# Side-chain swaps in a minibinder against a bacterial FHA domain-containing protein

The site on this bacterial FHA domain-containing protein posed a mixed chemical problem. Its helices, strands and loops set leucines and other nonpolar residues among charged side chains, so a binder had to cover greasy surface while accommodating nearby charges.

Target sequence: MAAKTVRKKRPSELEQLRAKAAKALGTSEKEAELRALRELLASLPAAPERKPAPQAATRSPLPQRLYLLLDGRGLDGRGMPVEVIDLPCVIGSARNCAVWINSPQIETRHLQITHGDEGWVLEDLGSEHGTFIEDRRIARRVLQHGDEFRLAGYLRLRTELR

Starting 93-residue, four-helix minibinder: SKKEAKKTFKKLFKLLKKILKKDLEKVSDEDLKAVYLYYMLEMAEALVEKGNPLGEKLLKEVEKLWKEDIDPSFVYNAVISFLQAIQNYYLDQ

In silico complex, binder last:
Amino acid sequence: MAAKTVRKKRPSELEQLRAKAAKALGTSEKEAELRALRELLASLPAAPERKPAPQAATRSPLPQRLYLLLDGRGLDGRGMPVEVIDLPCVIGSARNCAVWINSPQIETRHLQITHGDEGWVLEDLGSEHGTFIEDRRIARRVLQHGDEFRLAGYLRLRTELR
Amino acid sequence: SKKEAKKTFKKLFKLLKKILKKDLEKVSDEDLKAVYLYYMLEMAEALVEKGNPLGEKLLKEVEKLWKEDIDPSFVYNAVISFLQAIQNYYLDQ
């Protein structure tokens, strides 16, 4: 049937995503993993009541949360922030890094983030291509809100304290 | 209750990190972005089904990331960040 050739409708972006993923996810092991994920998500309560975020109204001396904003390849660098939770937080090209960056210019363990008496501290772990702020190579920095780093040749990392 | 939600998020992070790391070994580079974004889509849709306004916002982020030419390692970190944002919405409020 030459039905529907008149129609030039394309699947929505999310429909295309589902179709592409389905081709890759069609094993029984994956089905079990997805079911487990869906069950855990379904067990969350409905929407919680919204409350104001305290950071803007309170400049507490207590430790603040640290978020990382990573510049994606060919992007403006305004992706989803990643909260630093487990310490030391190693950033590098090794898959077991807390923040994984798959780039040949990034060391297997390029830098780490810790928290101590000085607050949040970023430390380059002896990388060949370096960690930079304002084009100056650094070994160590006590982090401030809004710091922007360049890792190796091009990857930008912005830090936010919230 | 917040106590029940904390337990659920602990299990979610453990499961998701395991799944993502295993996918790095088993899923082709060509498919990896779509697989990772699918997990983000599942998270966003679960919230939409619950009437959580964060869900629609997250759907838009998934659509944006799907259209962009981005490295799979960036998407791996984005998946973790997605779950962190959801957790913060539930536990920090």
């Amino acid at each position: 049937m030459a039905a529907k050739t008149v129609r030039k409708k394309r699947p929505s972006e999310l429909e295309q995503l589902r179709a592409k993923a389905a081709k890759a996810l069609g094993t029984s092991e994956k089905e079990a993993e997805l079911r487990a994920l869906r069950e855990l998500l379904a067990s969350l309560p409905a929407a919680p009541e919204r409350k104001p975020a305290p950071q803007a109204a309170t400049r507490s001396p207590l430790p603040q949360r640290l978020y990382l904003l990573l510049d994606g390849r060919g992007l403006d660098g305004r992706g989803m922030p990643v909260e630093v939770i487990d310490l030391p937080c190693v950033i590098g090209s090794a898959r077991n890094c807390a923040v994984w960056i798959n780039s040949p210019q990034i060391e297997t363990r390029h830098l780490q983030i810790t928290h101590g008496d000085e607050g949040w501290v970023l430390e380059d772990l002896g990388s060949e291509h370096g960690t930079f702020i304002e084009d100056r190579r650094i070994a160590r920095r006590v982090l401030q809100h809004g710091d922007e780093f360049r890792l190796a040749g091009y990857l930008r990392l912005r830090t936010e304290l919230r | 209750s917040k106590k029940e939600a904390k337990k659920t998020f602990k299990k979610l992070f453990k499961l998701l990190k395991k799944i993502l790391k295993k996918d790095l070994e088993k899923v082709s580079d060509e498919d990896l972005k779509a697989v990772y974004l699918y997990y983000m889509l599942e998270m966003a849709e679960a919230l939409v089904e619950k009437g959580n306004p964060l869900g629609e916002k997250l759907l838009k982020e998934v659509e944006k990331l799907w259209k962009e030419d981005i490295d799979p390692s960036f998407v791996y970190n984005a998946v973790i960040s997605f779950l962190q944002a959801i957790q913060n919405y539930y536990l920090d409020q």

All structures and binding outcomes were computed, not measured. Each design was made by swapping binder residues in the running best, initially the starting sequence, and was compared with it.

## 1. W66L/F74H

W66L/F74H was predicted to be tolerated, with no advantage. In helix 3, Trp66 had covered target Glu13, Gln16, Leu17 and Lys20 and hydrogen-bonded to the Glu13 backbone; the smaller leucine retained only packing against Glu13. In helix 4, Phe74 had rested on target Gly72, whereas histidine only grazed target Asp71. Neither aromatic residue appeared essential.

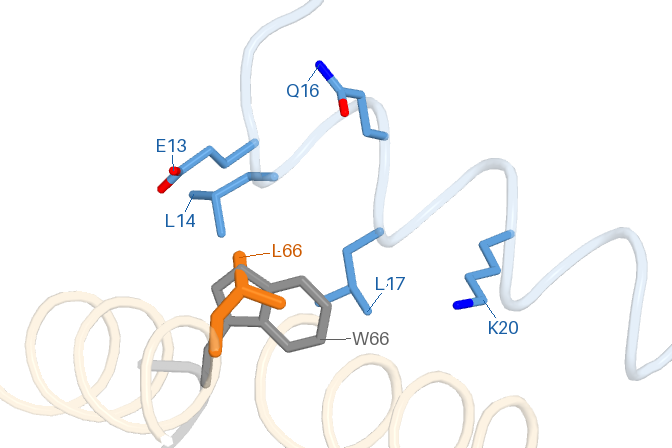
W66L, with the old side chain in gray, the new one in orange, and target Glu13, Leu14, Gln16, Leu17 and Lys20 in blue. Throughout, dashed lines are the polar contacts of just the one model drawn; a bond that most other predictions lack is treated as absent in the text.

## 2. K21E/K50I

K21E/K50I left predicted binding about the same. Position 21 in helix 1 had no stable target contact with either charge. In helix 2, Ile50 kept the lysine's packing on target Ala42 and Leu44, but lost Ala46 and the hydrogen bonds to the target backbone, which therefore seemed dispensable.

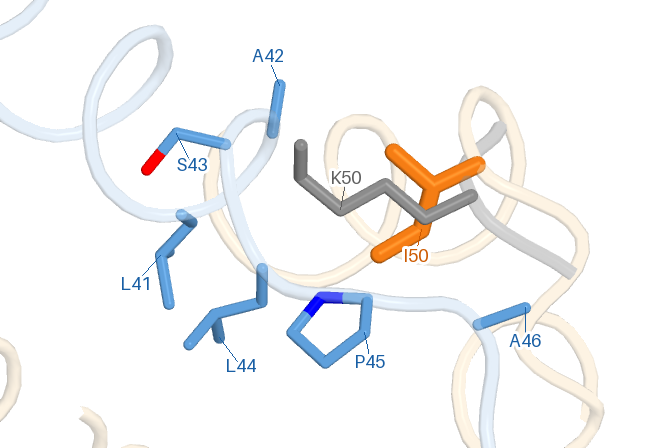
K50I beside target residues Leu41 to Ala46.

## 3. W66F/D92E

W66F/D92E performed like the running best in silico. Phe66 still covered target Glu13, Gln16 and Leu17, without reaching Lys20 or supplying the indole's hydrogen bond. Lengthening the acid at position 92 in helix 4 preserved its salt bridge to target Arg65.

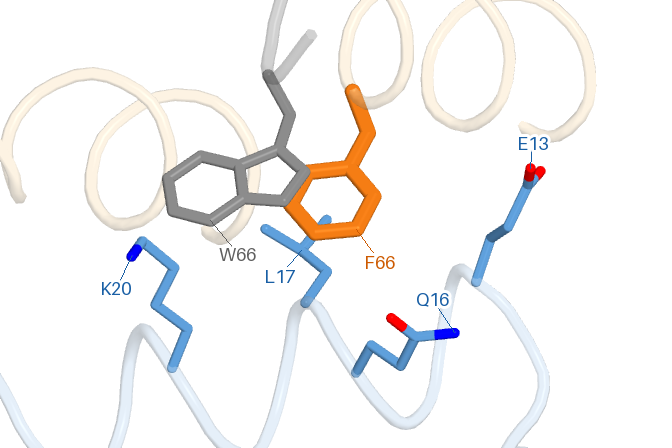
W66F with target Glu13, Gln16, Leu17 and Lys20.

## 4. S81F

S81F was expected to be neither a stronger nor a weaker binder. Ser81 in helix 4 had packed against target Met80 and Val82 and hydrogen-bonded to the Pro81 backbone. Phenylalanine lay against all three, perhaps replacing the lost bond with nonpolar contact.

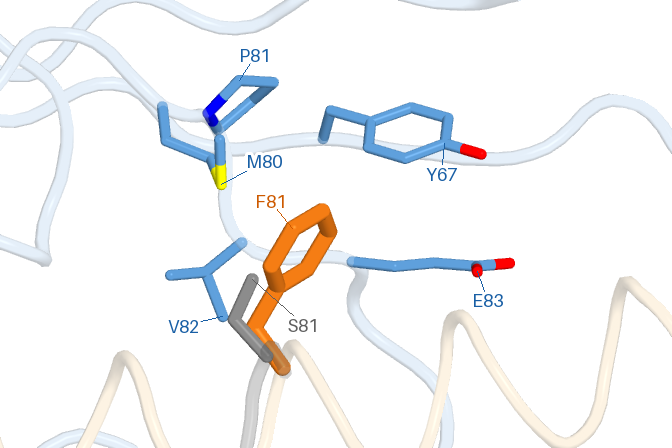
S81F near target Tyr67, Met80, Pro81, Val82 and Glu83.

## 5. L59A/E68Y

Predicted binding was essentially unchanged by L59A/E68Y. Leu59 in helix 3 had only brushed target Leu14, and alanine made no lasting contact. Loop residue 68 remained peripheral, skimming target Leu75 as glutamate and Gly74 and Arg78 as tyrosine.

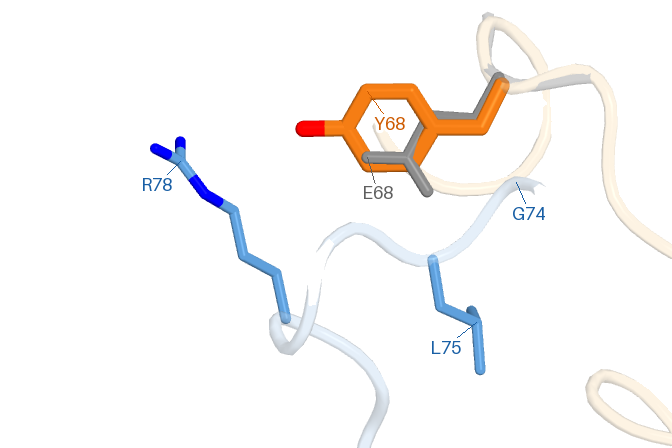
E68Y near target Gly74, Leu75 and Arg78.

## 6. L41Q

L41Q was predicted to be neutral. Leu41 in helix 2 had packed on target Leu14 and Arg18, and the polar glutamine retained only Leu14. Binder Val62 also came to rest on that leucine, possibly compensating.

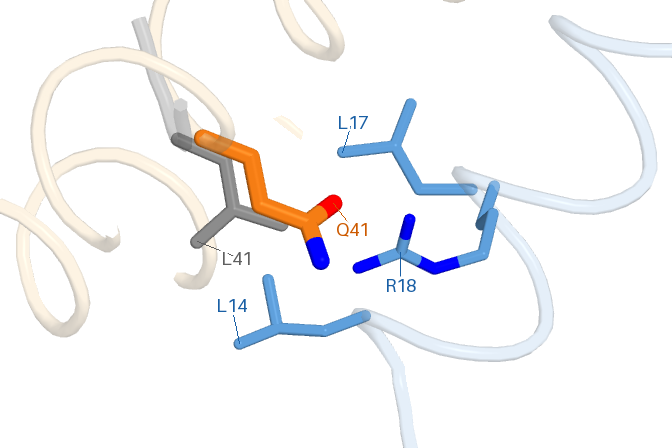
L41Q with target Leu14, Leu17 and Arg18.

## 7. L24F/I70P

L24F/I70P matched the running best in silico. Loop residue Leu24 had packed on target Arg95 and Trp100, with its backbone hydrogen-bonded to Arg95; phenylalanine instead lay against target Lys30 and Arg95. In another loop, proline gave up the contact of Ile70 with target Leu75.

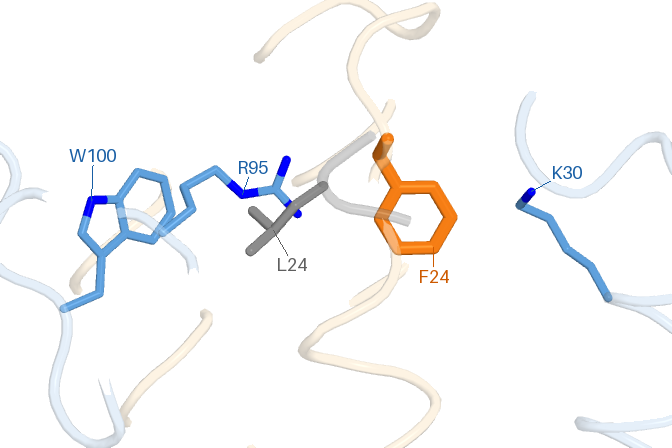
L24F with target Lys30, Arg95 and Trp100.

## 8. K26Q/Q84G

K26Q/Q84G was predicted to bind about equally well. Neutralizing loop residue Lys26 removed a salt bridge to target Glu29, leaving a glancing contact with Lys30. In helix 4, glycine abolished the packing and hydrogen bond of Gln84 with target Glu83. These polar contacts apparently contributed little.

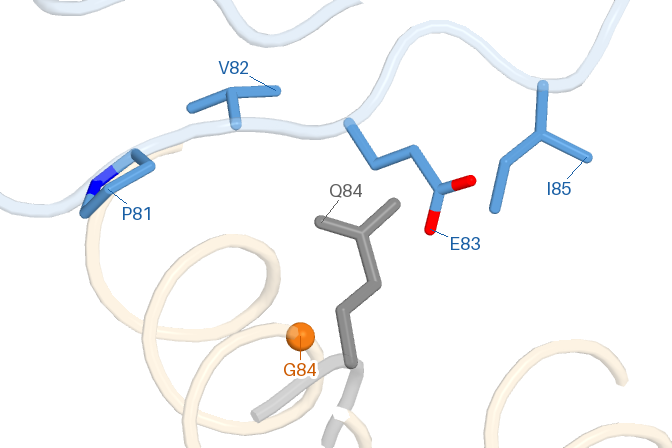
Q84G near target Pro81, Val82, Glu83 and Ile85.

## 9. E45S

E45S was expected to be a far weaker binder. Glu45 in helix 2 had formed a salt bridge with target Arg18, which a short, uncharged serine cannot reproduce. The complex could no longer be modelled reliably, so the new contacts were unknown, but the result suggested that Arg18 needed an acidic partner.

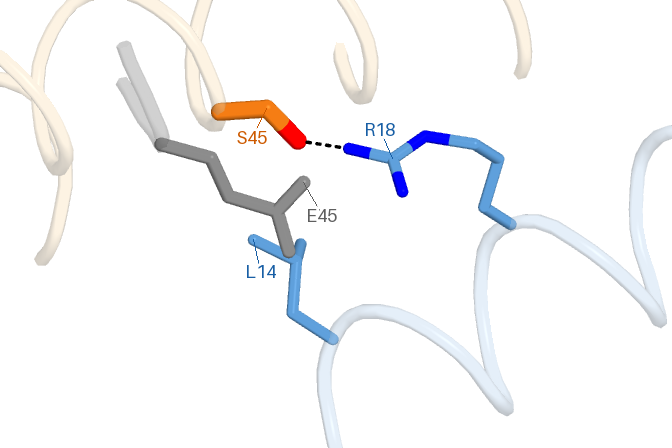
E45S with target Leu14 and Arg18.

## 10. N77W

N77W was predicted to be tolerated, without gain. Asn77 in helix 4 had hydrogen-bonded to the backbone of target Trp100. Tryptophan instead packed among target Leu68, Leu70, Val82 and Val99, and this broad hydrophobic contact may have offset the lost bond.

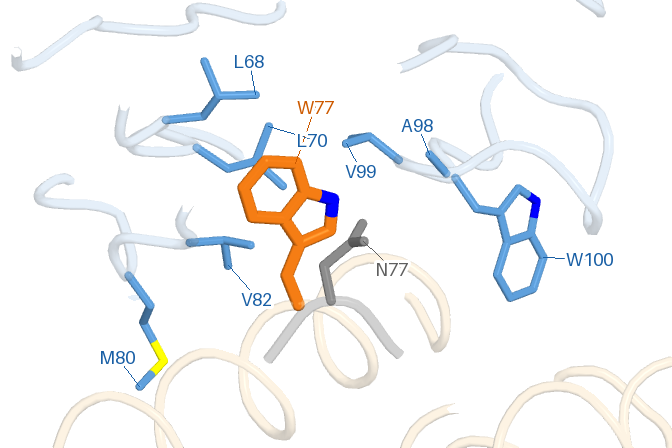
N77W among target Leu68, Leu70, Met80, Val82, Ala98, Val99 and Trp100.

## 11. N88Y

N88Y made no appreciable difference in silico. Asn88 in helix 4 had been at the fringe of target Arg65 and Tyr67, and the larger tyrosine found no consistent partner.

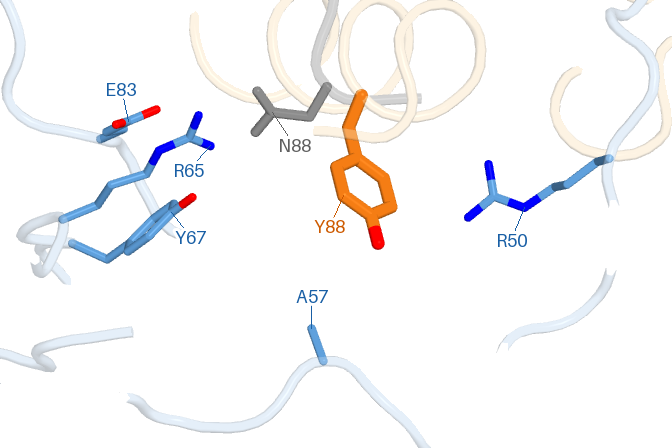
N88Y near target Arg50, Ala57, Arg65, Tyr67 and Glu83.

## 12. L24F

L24F alone was predicted to bind better and became the running best. The contacts did not explain the gain: phenylalanine only brushed target Arg95, losing the leucine's backbone hydrogen bond and its packing on target Trp100. The contrast with design 7 suggested that I70P had cancelled the benefit there. Phe24 was carried forward.

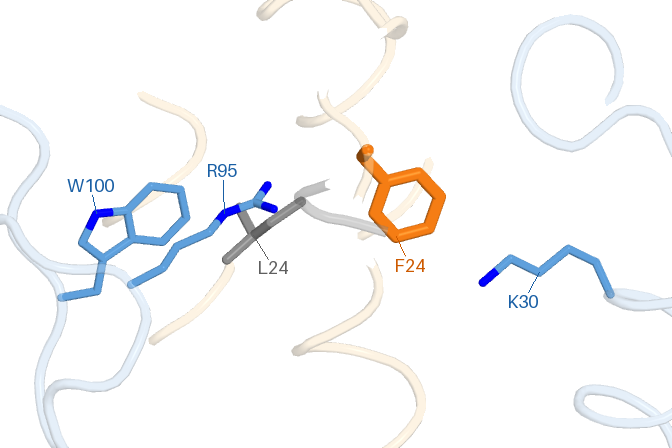
L24F beside target Lys30, Arg95 and Trp100.

## 13. V35F/W66Y

V35F/W66Y was predicted to bind much like the new running best. In helix 2, Phe35 packed on target Leu25 as valine had. Tyr66 kept target Leu17 but lost Glu13 and Lys20, while binder Lys67 gained a salt bridge to Glu13. Position 66 again accepted a smaller side chain.

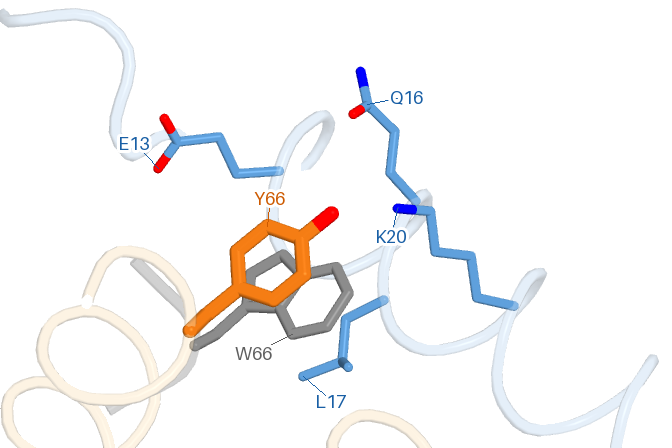
W66Y with target Glu13, Gln16, Leu17 and Lys20.

## 14. N77F/Q84K

N77F/Q84K underperformed in silico. Phe77 traded the asparagine's contact with target Leu70 and hydrogen bond to Trp100 for packing on Val82 and Val99, a smaller patch than tryptophan had covered. Lys84 lost the glutamine's hold on target Glu83 and formed no salt bridge. Both hydrogen bonds had been lost separately without predicted cost, and neither swap could be blamed individually.

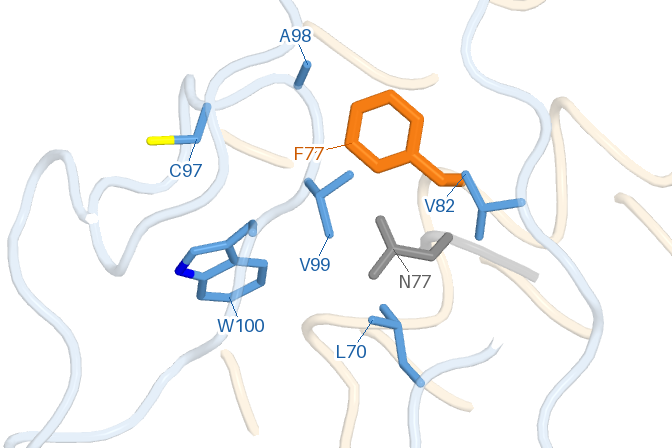
N77F near target Leu70, Val82, Cys97, Ala98, Val99 and Trp100.

## 15. L41D/S81A

L41D/S81A was predicted to be tolerated, bringing no improvement. Asp41 exchanged the leucine's packing on target Leu14 and Arg18 for a salt bridge to Arg18, while binder Glu45 lost its own. The arginine thus kept an acidic partner, which may explain the contrast with E45S. Ala81 still touched target Met80 but could not hydrogen-bond to Pro81.

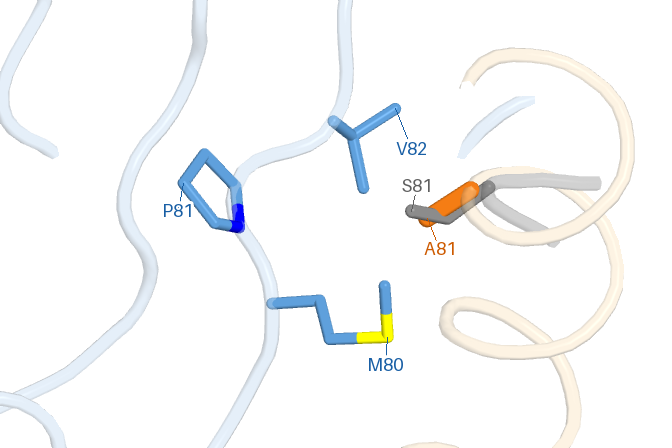
S81A with target Met80, Pro81 and Val82.

## 16. F82W

With F82W, expected binding stayed level. Both aromatic side chains packed from helix 4 onto target Met80, and the larger ring reached no additional residue.

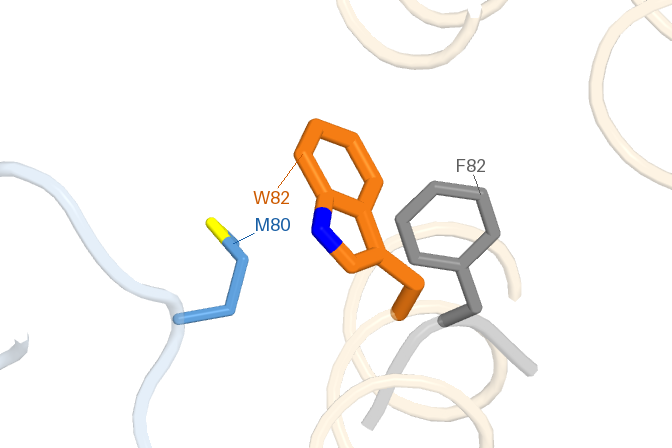
F82W beside target Met80.

## 17. V27A

V27A was predicted to be damaging. Loop residue Val27 had made only marginal contact with target Ala24, and alanine made no stable one. So small a loss hardly accounted for the result; the branched side chain may have supported the binder's own loop.

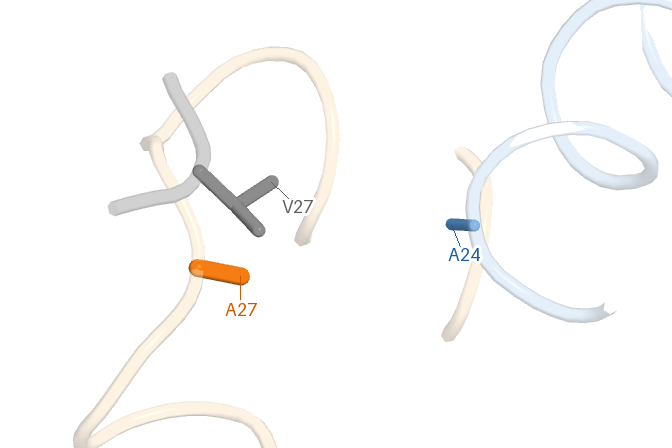
V27A near target Ala24.

## 18. T8I/I19T

T8I/I19T outperformed the running best in silico and replaced it. In helix 1, Ile8 kept the threonine's contact with target Leu44 and added Ser43, while Thr19 packed on target Glu33 as isoleucine had. Nearby, binder Ala5 and Tyr90 gained contacts with target Pro45 and Ala47, respectively. Placing a nonpolar residue by the leucine and a polar one by the glutamate plausibly matched the surface better, although neither swap was tested alone.

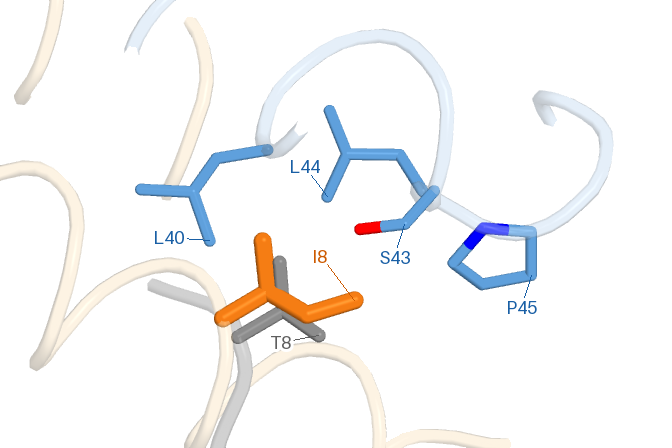
T8I with target Leu40, Ser43, Leu44 and Pro45.

## What the predictions favored

The best design carried T8I/I19T/L24F. It was predicted to bind far better than the starting sequence, and its interface was modelled with confidence.

Final sequence: SKKEAKKIFKKLFKLLKKTLKKDFEKVSDEDLKAVYLYYMLEMAEALVEKGNPLGEKLLKEVEKLWKEDIDPSFVYNAVISFLQAIQNYYLDQ

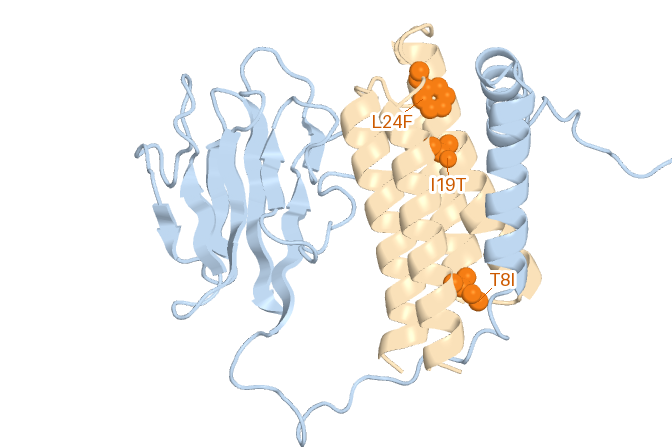
The final complex, with the target in pale blue, the binder in pale orange, and side chains that differ from the start as orange spheres.

The predictions favored an acid facing target Arg18, supplied by binder Glu45. They also favored Phe24 and Val27 in the binder's first loop, for reasons the contacts left unclear, and Ile8 together with Thr19 in helix 1.

Much of the modelled interface rested on residues that were never varied. Binder Phe9, Leu12, Leu15, Met43 and Tyr90 laid nonpolar surface over target Leu37, Leu40, Leu41 and Leu44. Binder Tyr38 covered target Leu25 and Leu34 and, with binder Glu42, engaged target Arg38. In helix 4, Ser73, Tyr76 and Asn77 met the target around Trp100.

Binder positions 41, 66 and 81 accepted varied side chains, and extra bulk at 35, 81, 82 or 88 brought no predicted gain. The changes to avoid, according to the predictions, were shrinking Val27 to alanine, combining Phe77 with Lys84 and, above all, removing the charge of Glu45 with no other acid placed to meet target Arg18.